Substitutions in a minibinder against a Dyella Peptidase_S41 domain

The target, the N-terminal domain of Peptidase_S41 from Dyella: MRTTTFVLLLIFPMLSTAVQATDADSSVQAAEHLIQTHYAHRDRLATIHRVLGIDRRLGAYRAAASDAELVARVNADLRVASKDVDLRLMLKDTGEAARSAEQGGEVCRGRSNKPSRTPRIAYFDIDAHLRLAVPTCSPA

The starting 80-residue minibinder: SDLEKQFIAKPTDFLQVLGDYYLAEQAGDDDGAKKVVKENKKLIKEMKKLFRKNEDLMLVMQAALAQNGMDVDVLKPIFQ

A model of the two together, with the target as the first chain:
């Protein structure tokens, strides 16, 4: 069954030859720094750090063949580590990034339940290609 | 880091085993699915042991399965 080897290489990027090794790991480390700085759910940071660290050491991010594959892999890791659909990476030049910014009209509420000017989800540009969405306040 | 090196080799091989099992089940190839489990019995046992000792590795495996669209219900016989 030698033909299945090519399919597995395409499905499991960690078996592929890395093309963007250094830039991918640096982008993920920058994203993690922003998460550690801004993410409201402080109790989830240790698990996020360890999960991203394991996949970095496994070469999963370096094996991504495109920014879209990298985004998919990082988001899969963030989902299992945080269980938070609002914590996610995205491509800057897509309609998804634009729609996310427009949908971010909600703001944090203060201690007396007053609205603040802090958006509930903050968006950060990581590099020329990637944007990170980070929840900055706990859900009510 | 010797444990980390072992994580690199075994998780990759295990993902291939899960993929082979999944494809056999989707094709209705019951004999092929049984053969995958029989031929990889040691690796499956070792990975179950590693997952019990390292919850973060299990999370990474779950992320890999989700990224590849693998239905966990199809794979449950391997994890029992």
């Amino acid at each position: 069954m030698r033909t299945t080897t090519f399919v597995l290489l395409l499905i499991f990027p960690m078996l592929s030859t890395a093309v963007q090794a250094t830039d991918a790991d640096s982008s993920v480390q920058a994203a993690e720094h922003l998460i550690q700085t801004h993410y409201a759910h402080r109790d989830r940071l240790a698990t996020i750090h360890r999960v991203l660290g394991i996949d970095r050491r496994l070469g999963a991010y370096r094996a991504a063949a495109s920014d879209a594959e990298l985004v998919a892999r990082v988001n899969a890791d963030l989902r299992v580590a945080s269980k938070d659909v609002d914590l996610r990476l995205m491509l800057k030049d897509t309609g998804e990034a634009a729609r996310s910014a427009e949908q971010g009209g909600e703001v944090c509420r203060g201690r007396s339940n007053k609205p603040s000017r802090t958006p509930r989800i903050a968006y950060f540009d990581i590099d020329a290609h990637l944007r990170l969405a980070v929840p900055t306040c706990s859900p009510a | 880091s010797d444990l980390e090196k072992q994580f690199i080799a075994k998780p990759t091989d295990f993902l291939q085993v899960l993929g082979d099992y999944y494809l056999a089940e989707q094709a209705g190839d019951d004999d092929g699915a049984k053969k995958v489990v029989k031929e990889n019995k040691k690796l499956i046992k070792e990975m179950k042991k590693l997952f019990r000792k390292n919850e973060d590795l299990m999370l990474v495996m779950q992320a890999a399965l989700a990224q590849n669209g693998m239905d966990v219900d199809v794979l449950k016989p391997i994890f029992q």

The site is mostly helical, with the target's nonpolar V51, I54, L58, A76 and V80 lying among its charged R50, D55, R57, R73 and D77. The binder meets it with helix 3 (D56, L59, V60, A63, Q67) and helix 1 (E4, I8, Q16). All structures and binding effects here are model predictions, not experimental findings.

Each candidate is built on the working design, meaning the best so far, and compared with it. Substitutions always refer to the binder.

Candidate 1. So, P11A/D56A versus the starting design: the variant is predicted to bind tighter. In helix 3, A56 gives up the aspartate's salt bridge to target R50 but still rests against that arginine. In helix 1, A11 reaches target F12, where proline had no steady contact. Binder E4 and L57 also pick up target I54, and binder N54 hydrogen bonds to R50. These gains may outweigh the lost bridge, though neither substitution can be credited alone. Both carry forward.

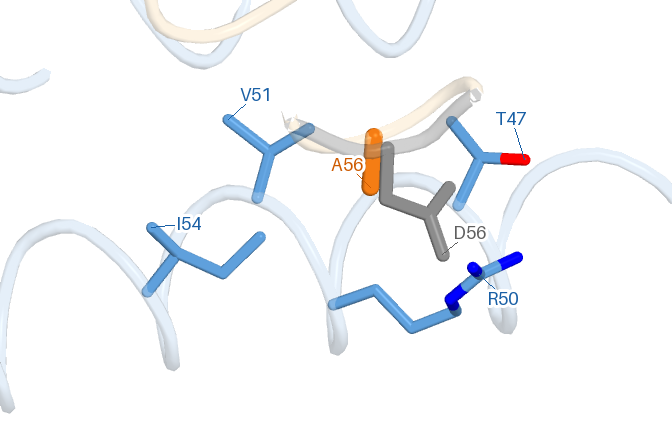
D56A beside target T47, R50, V51 and I54, with the old side chain gray, the new one orange and target residues blue. In every panel, a dashed line is a polar contact in that particular model; only those that persist from model to model count as bonds in the text.

Candidate 2. Introduce A63S and what you get is a predicted improvement in binding. Serine keeps alanine's contacts with target A76, D77 and V80 and adds hydrogen bonds to D77's side chain and backbone. The pose shifts, and binder Q67 loses its hydrogen bond to target R73. The likely benefit is a hydroxyl that pairs with D77 while adding very little bulk. S63 joins the working design.

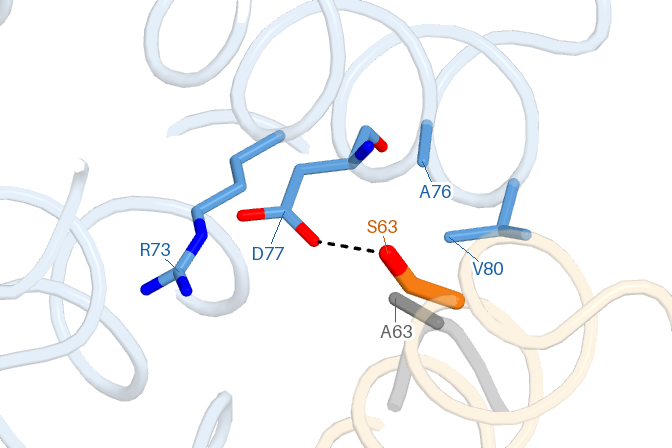
A63S with target R73, A76, D77 and V80.

Candidate 3. My guess from the predictions is that S63I/N68L weakens binding sharply. The variant has no reliable pose, so its contacts are unknown. Isoleucine is branched and lacks the hydroxyl that bonded to target D77, which seems a bigger loss than N68's glancing contact with target L10. The pair is dropped.

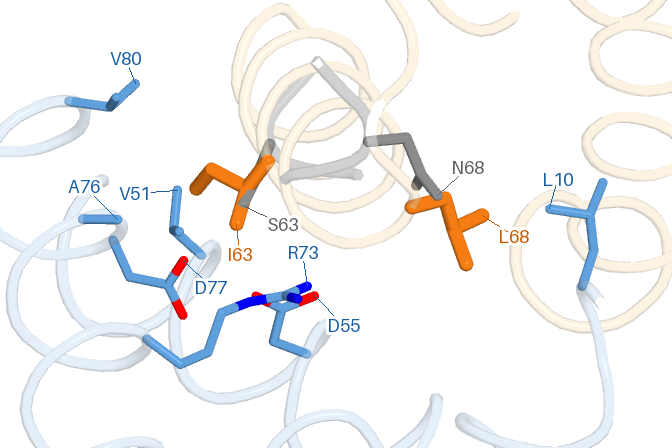
S63I/N68L with target L10, R73, A76, D77 and V80.

Candidate 4. L15I/L59M/S63N is expected to weaken binding greatly. Position 15 has no steady contact either way, and M59 keeps target V51 and V80 while adding T47. N63 still hydrogen bonds to target D77, but its backbone partner becomes A76. Binder I8 gains target R57, while Q67 comes off R73 and A76. Bonding to D77 is apparently not enough if the surrounding fit changes. None is kept.

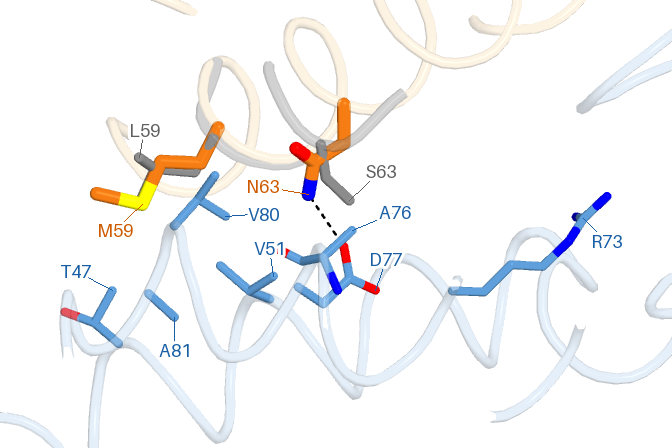
L59M/S63N with target T47, V51, A76, D77 and V80.

Candidate 5. F7N/Q16H versus the working design: the variant binds weaker in the model. In helix 1, F7 grazed target L58 and Q16 grazed T3 and T4, while neither replacement holds a steady contact. The pose moves, and binder E4 leaves target I54. Light contacts at the edge may help seat the binder. Both are discarded.

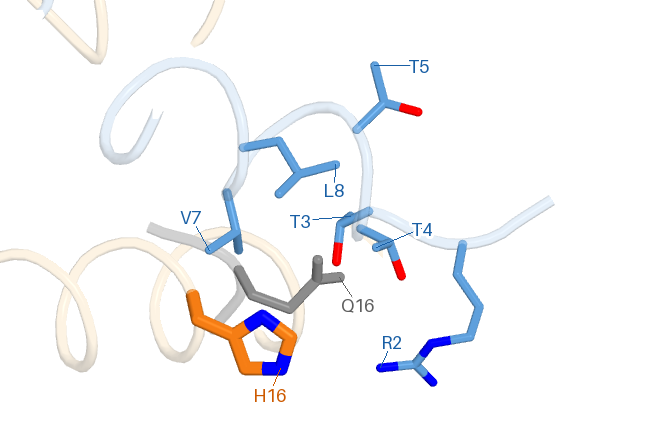
Q16H near target T3, T4, V7 and L8.

Candidate 6. Introduce A56I/S63K and you get a steep decline in predicted binding. I56 adds target T47 to its R50 contact, and K63 replaces serine's hydrogen bonds with salt bridges to target D55 and D77. In the shifted pose, binder E4 bridges to R50 and I8 meets R57, but L57 loses target I54. The long lysine may disturb the helix's seating more than its charge pairing repays. The working design stays.

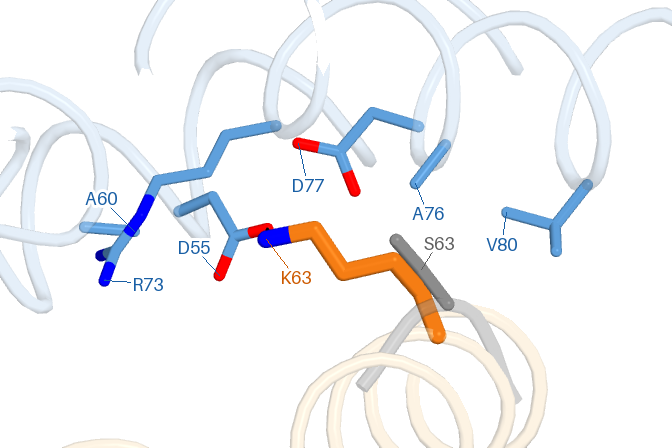
S63K with target D55, A76, D77 and V80.

Candidate 7. Going by the model, my guess is that L15I/L59A weakens binding a great deal. I15 gains target V7 and L10, but A59 only skims V51 and V80, which leucine sat firmly against. Shortening the side chain probably leaves a gap between those valines, although L15I shares both this loss and that of candidate 4. Neither is retained.

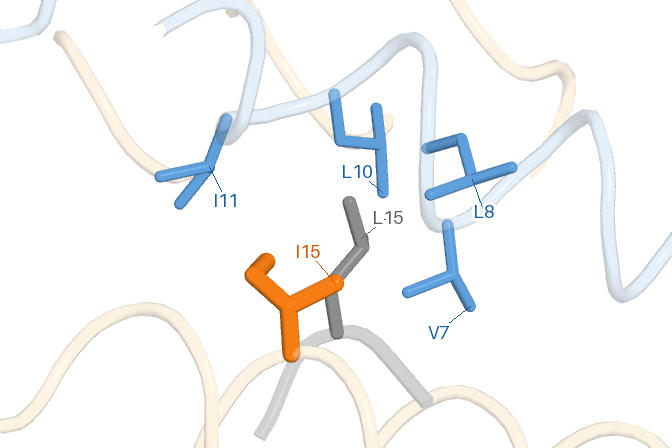
L15I with target V7, L8, L10 and I11.

Candidate 8. L23W/S63E/A64L is expected to weaken binding severely. The model cannot place this binder with confidence. Previously L23 lay against target T3, A64 brushed I11 and S63 bonded to D77. All three side chains grow, and glutamate would bring a negative charge up to D77, so crowding and repulsion are both plausible. The set is dropped.

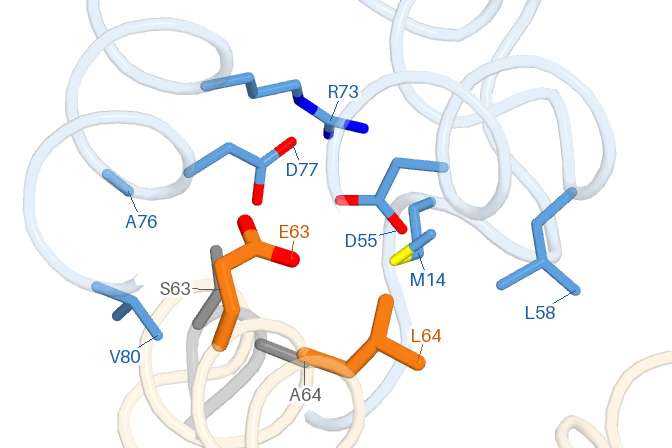
S63E/A64L with target D55, L58, A76, D77 and V80.

Candidate 9. So, L23I versus the working design: they are predicted to bind about the same. The pose shifts, and this helix 1 residue trades its contact with target T3 for a faint one with F6. That suggests the T3 contact contributes little. L23 stays.

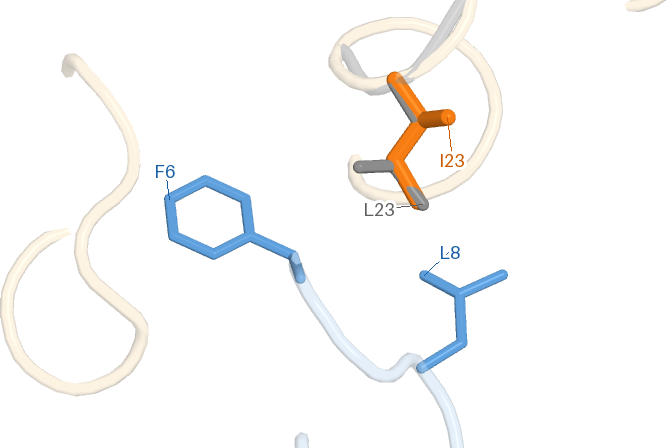
L23I near target F6 and L8, with the old binder laid onto the new pose.

Candidate 10. Introduce A11I/V60H/S63G and the result is a large predicted decline in binding. No dependable pose emerges. A11 had only a light touch on target F12, but V60 covered V51 and I54, and S63 bonded to D77. Histidine puts a polar ring at a nonpolar contact, while glycine removes the hydroxyl and tends to destabilize helices. Either could be responsible, and nothing carries forward.

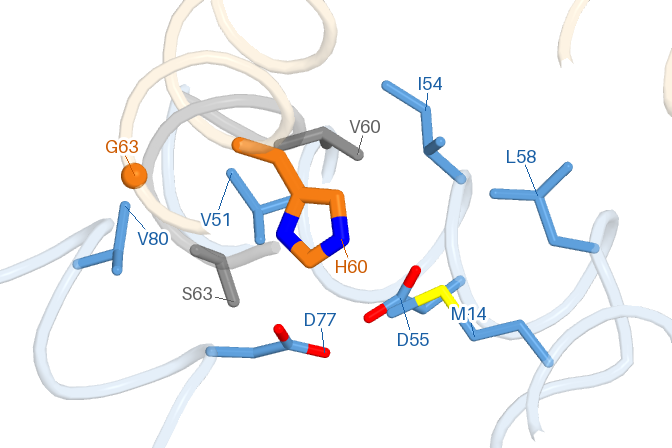
V60H/S63G with target V51, I54, D77 and V80.

Candidate 11. My guess, on the computed result, is that Q16I/L59S/N68D weakens binding badly. The binder's placement is too uncertain to read contacts from. Q16 and N68 only skirted the target, so I suspect L59S most: a short, polar serine is a poor stand-in for leucine against target V51 and V80. All three are set aside.

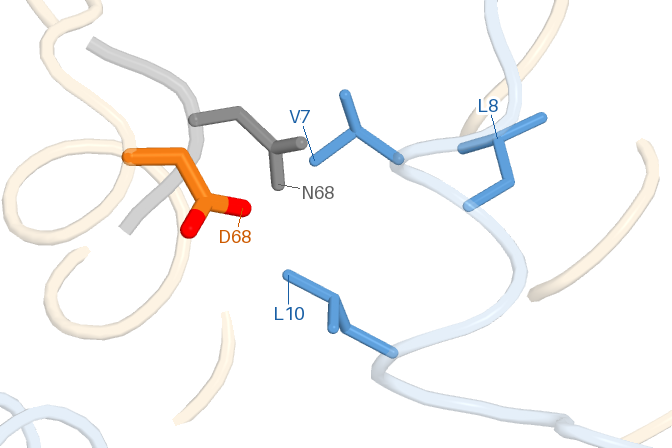
N68D near target V7, L8 and L10, with the variant laid onto the earlier design's pose.

Candidate 12. I8R/L15M/P77E is expected to improve binding. In helix 1, R8 loses isoleucine's contact with target F12 but keeps L58, presumably through the nonpolar part of its side chain. M15 reaches target I11, where leucine had no steady partner. Binder position 77, in helix 4, makes no steady target contact before or after, so any effect there is probably indirect. The gain belongs to the group, and all three enter the working design.

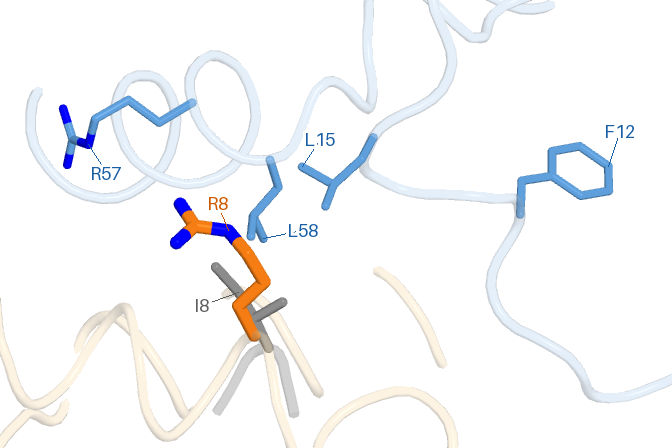
I8R with target F12, L15, R57 and L58.

Candidate 13. M15L/G19A versus the working design: predicted binding is about the same. The pose shifts and position 15 loses target I11, while position 19 has no lasting contact in either form. Unless A19 compensates, the methionine's contact is probably not the main reason for the previous gain. M15 and G19 remain.

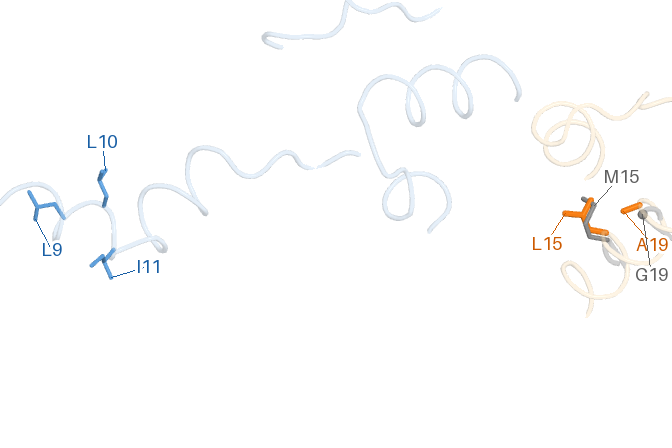
M15L/G19A near target L9, L10 and I11.

Candidate 14. Introduce Q16N and you get no real shift in predicted binding. In this working design Q16 has no steady hold on the target, and neither does the shorter asparagine. That fits a peripheral position where one amide serves as well as another. Q16 is kept.

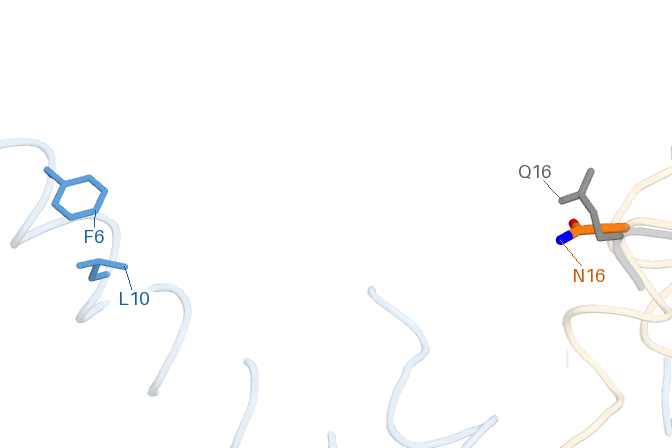
Q16N near target F6 and L10.

Candidate 15. My guess from the modelling is that A56Y/V60L leaves binding essentially unchanged. Y56 keeps target R50 and adds T47, while L60 keeps V51 and I54 and adds D55. With a shift in pose, these helix 3 positions seem to accept larger side chains, but the extra contact brings no net benefit. The working design is unchanged.

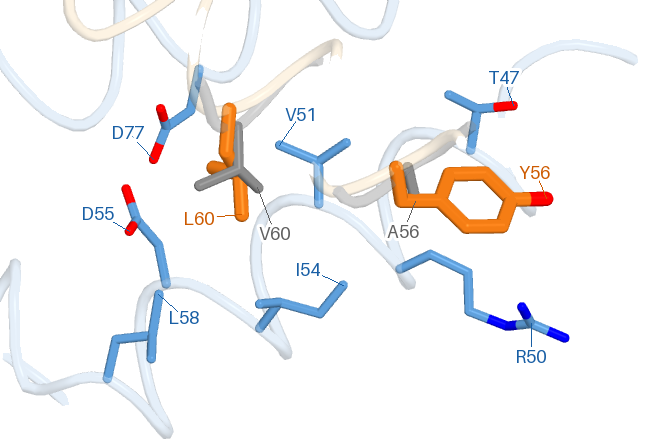
A56Y/V60L with target T47, R50, V51, I54 and D55.

Candidate 16. S63Y/Q67H is expected to weaken binding drastically. The model finds no convincing way to dock it. Tyrosine has a hydroxyl, but at the far end of a large ring that probably cannot fit where serine meets target A76, D77 and V80. Histidine may also disturb Q67's fit against target R73 and A76. Neither is adopted.

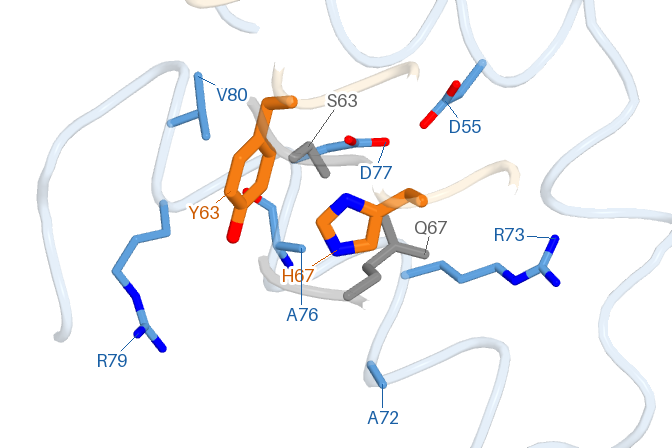
S63Y/Q67H with target R73, A76, D77 and V80.

Candidate 17. So, E4L/V60N/Q67Y versus the working design: the variant is computed to bind far weaker. L4 touches target R57 and L58 but cannot make glutamate's salt bridge to R57. N60 keeps I54 and hydrogen bonds to D55 but loses V51, and Y67 keeps R73 while trading A76 for A72. As the pose shifts, binder S63 gains a bond to A76's backbone and L59 leaves V80. The new hydrogen bonds seem poor compensation for the lost bridge and nonpolar packing. All are dropped.

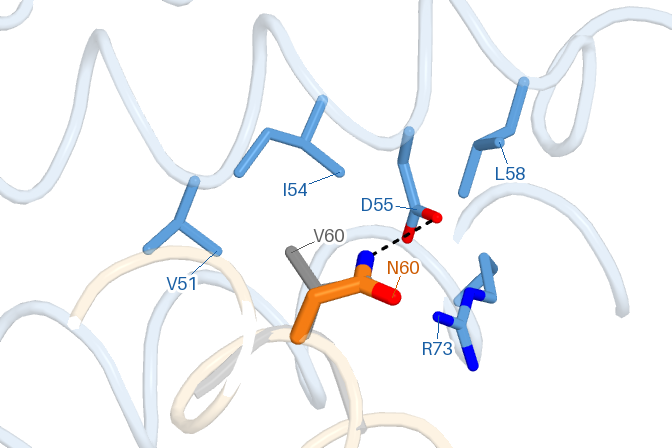
V60N with target V51, I54, D55 and L58.

Candidate 18. Introduce E4A/L23Y/S63D and what you get is a major decline in predicted binding. There is no trustworthy pose to inspect. L23 had no steady contact in the working design, but A4 cannot bridge to target R57, and D63 would face the like-charged D77. Those are the likelier causes, and the set is not kept.

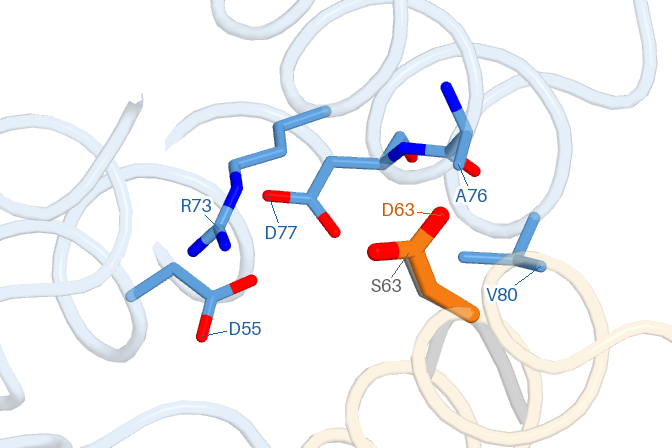
S63D with target D55, A76, D77 and V80, with the variant laid onto the earlier design's pose.

Candidate 19. My guess, following the prediction, is that Q16T/M61W weakens binding heavily. Position 16 has no steady contact before or after, and position 61 in helix 3 loses only a slight touch on target I11. The contacts do not explain so large a drop, though a bulky tryptophan might disturb the binder's own packing. Both are left out.

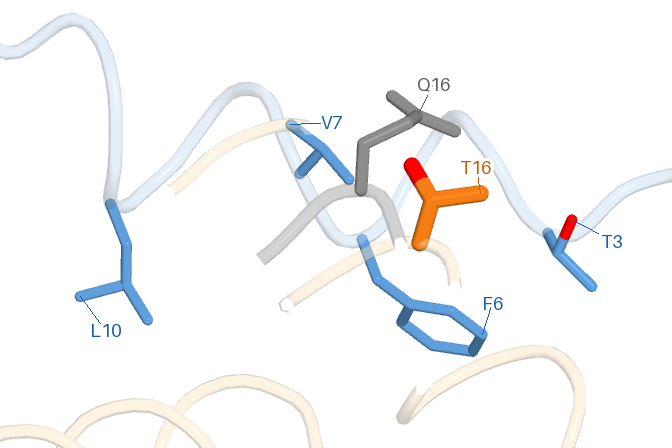
Q16T near target T3, F6, V7 and L10.

The best design overall is candidate 12, which carries I8R/P11A/L15M/D56A/A63S/P77E. It has a confidently modelled interface and is predicted to bind far better than the start.

Its sequence: SDLEKQFRAKATDFMQVLGDYYLAEQAGDDDGAKKVVKENKKLIKEMKKLFRKNEALMLVMQSALAQNGMDVDVLKEIFQ

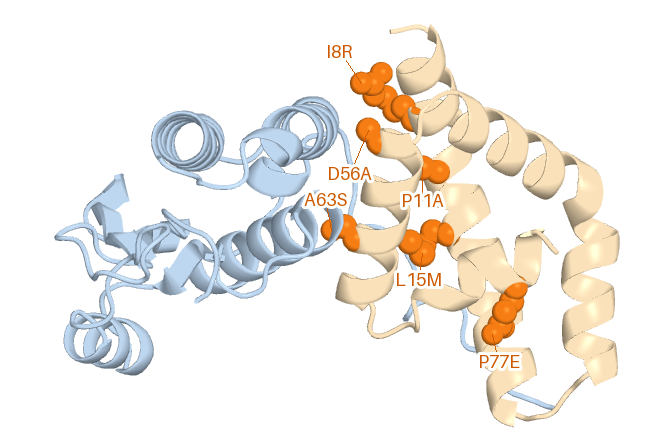
The final complex, with the target pale blue, the binder pale orange and side chains that differ from the start as orange spheres.

The predictions favor a binder whose helix 3 lays nonpolar side chains across the target's valines and I54: L59 against V51 and V80, V60 against V51 and I54, and L57 against I54. The best-supported choice is serine at 63, small enough to sit by target A76 and V80 while hydrogen bonding to D77. Q67 continues that surface over R73 and A76. Position 56 does not appear to need an acid for target R50, since alanine serves, and tyrosine there is tolerated alongside leucine at 60. From helix 1, the favored arrangement has E4 paired with target R57, F7 and R8 against L58, and a seemingly dispensable contact from M15 to I11.

The predictions argue against larger residues or glycine at 63, replacing L59, polar residues at 60, rings at 67, removing E4's charge, and the pairs F7N/Q16H and Q16T/M61W. Each warning comes from combined substitutions, so the individual blame is inferred. Across the candidates, extra contacts and salt bridges do not reliably improve predicted binding, and this target seems to favor keeping helix 3 closely seated.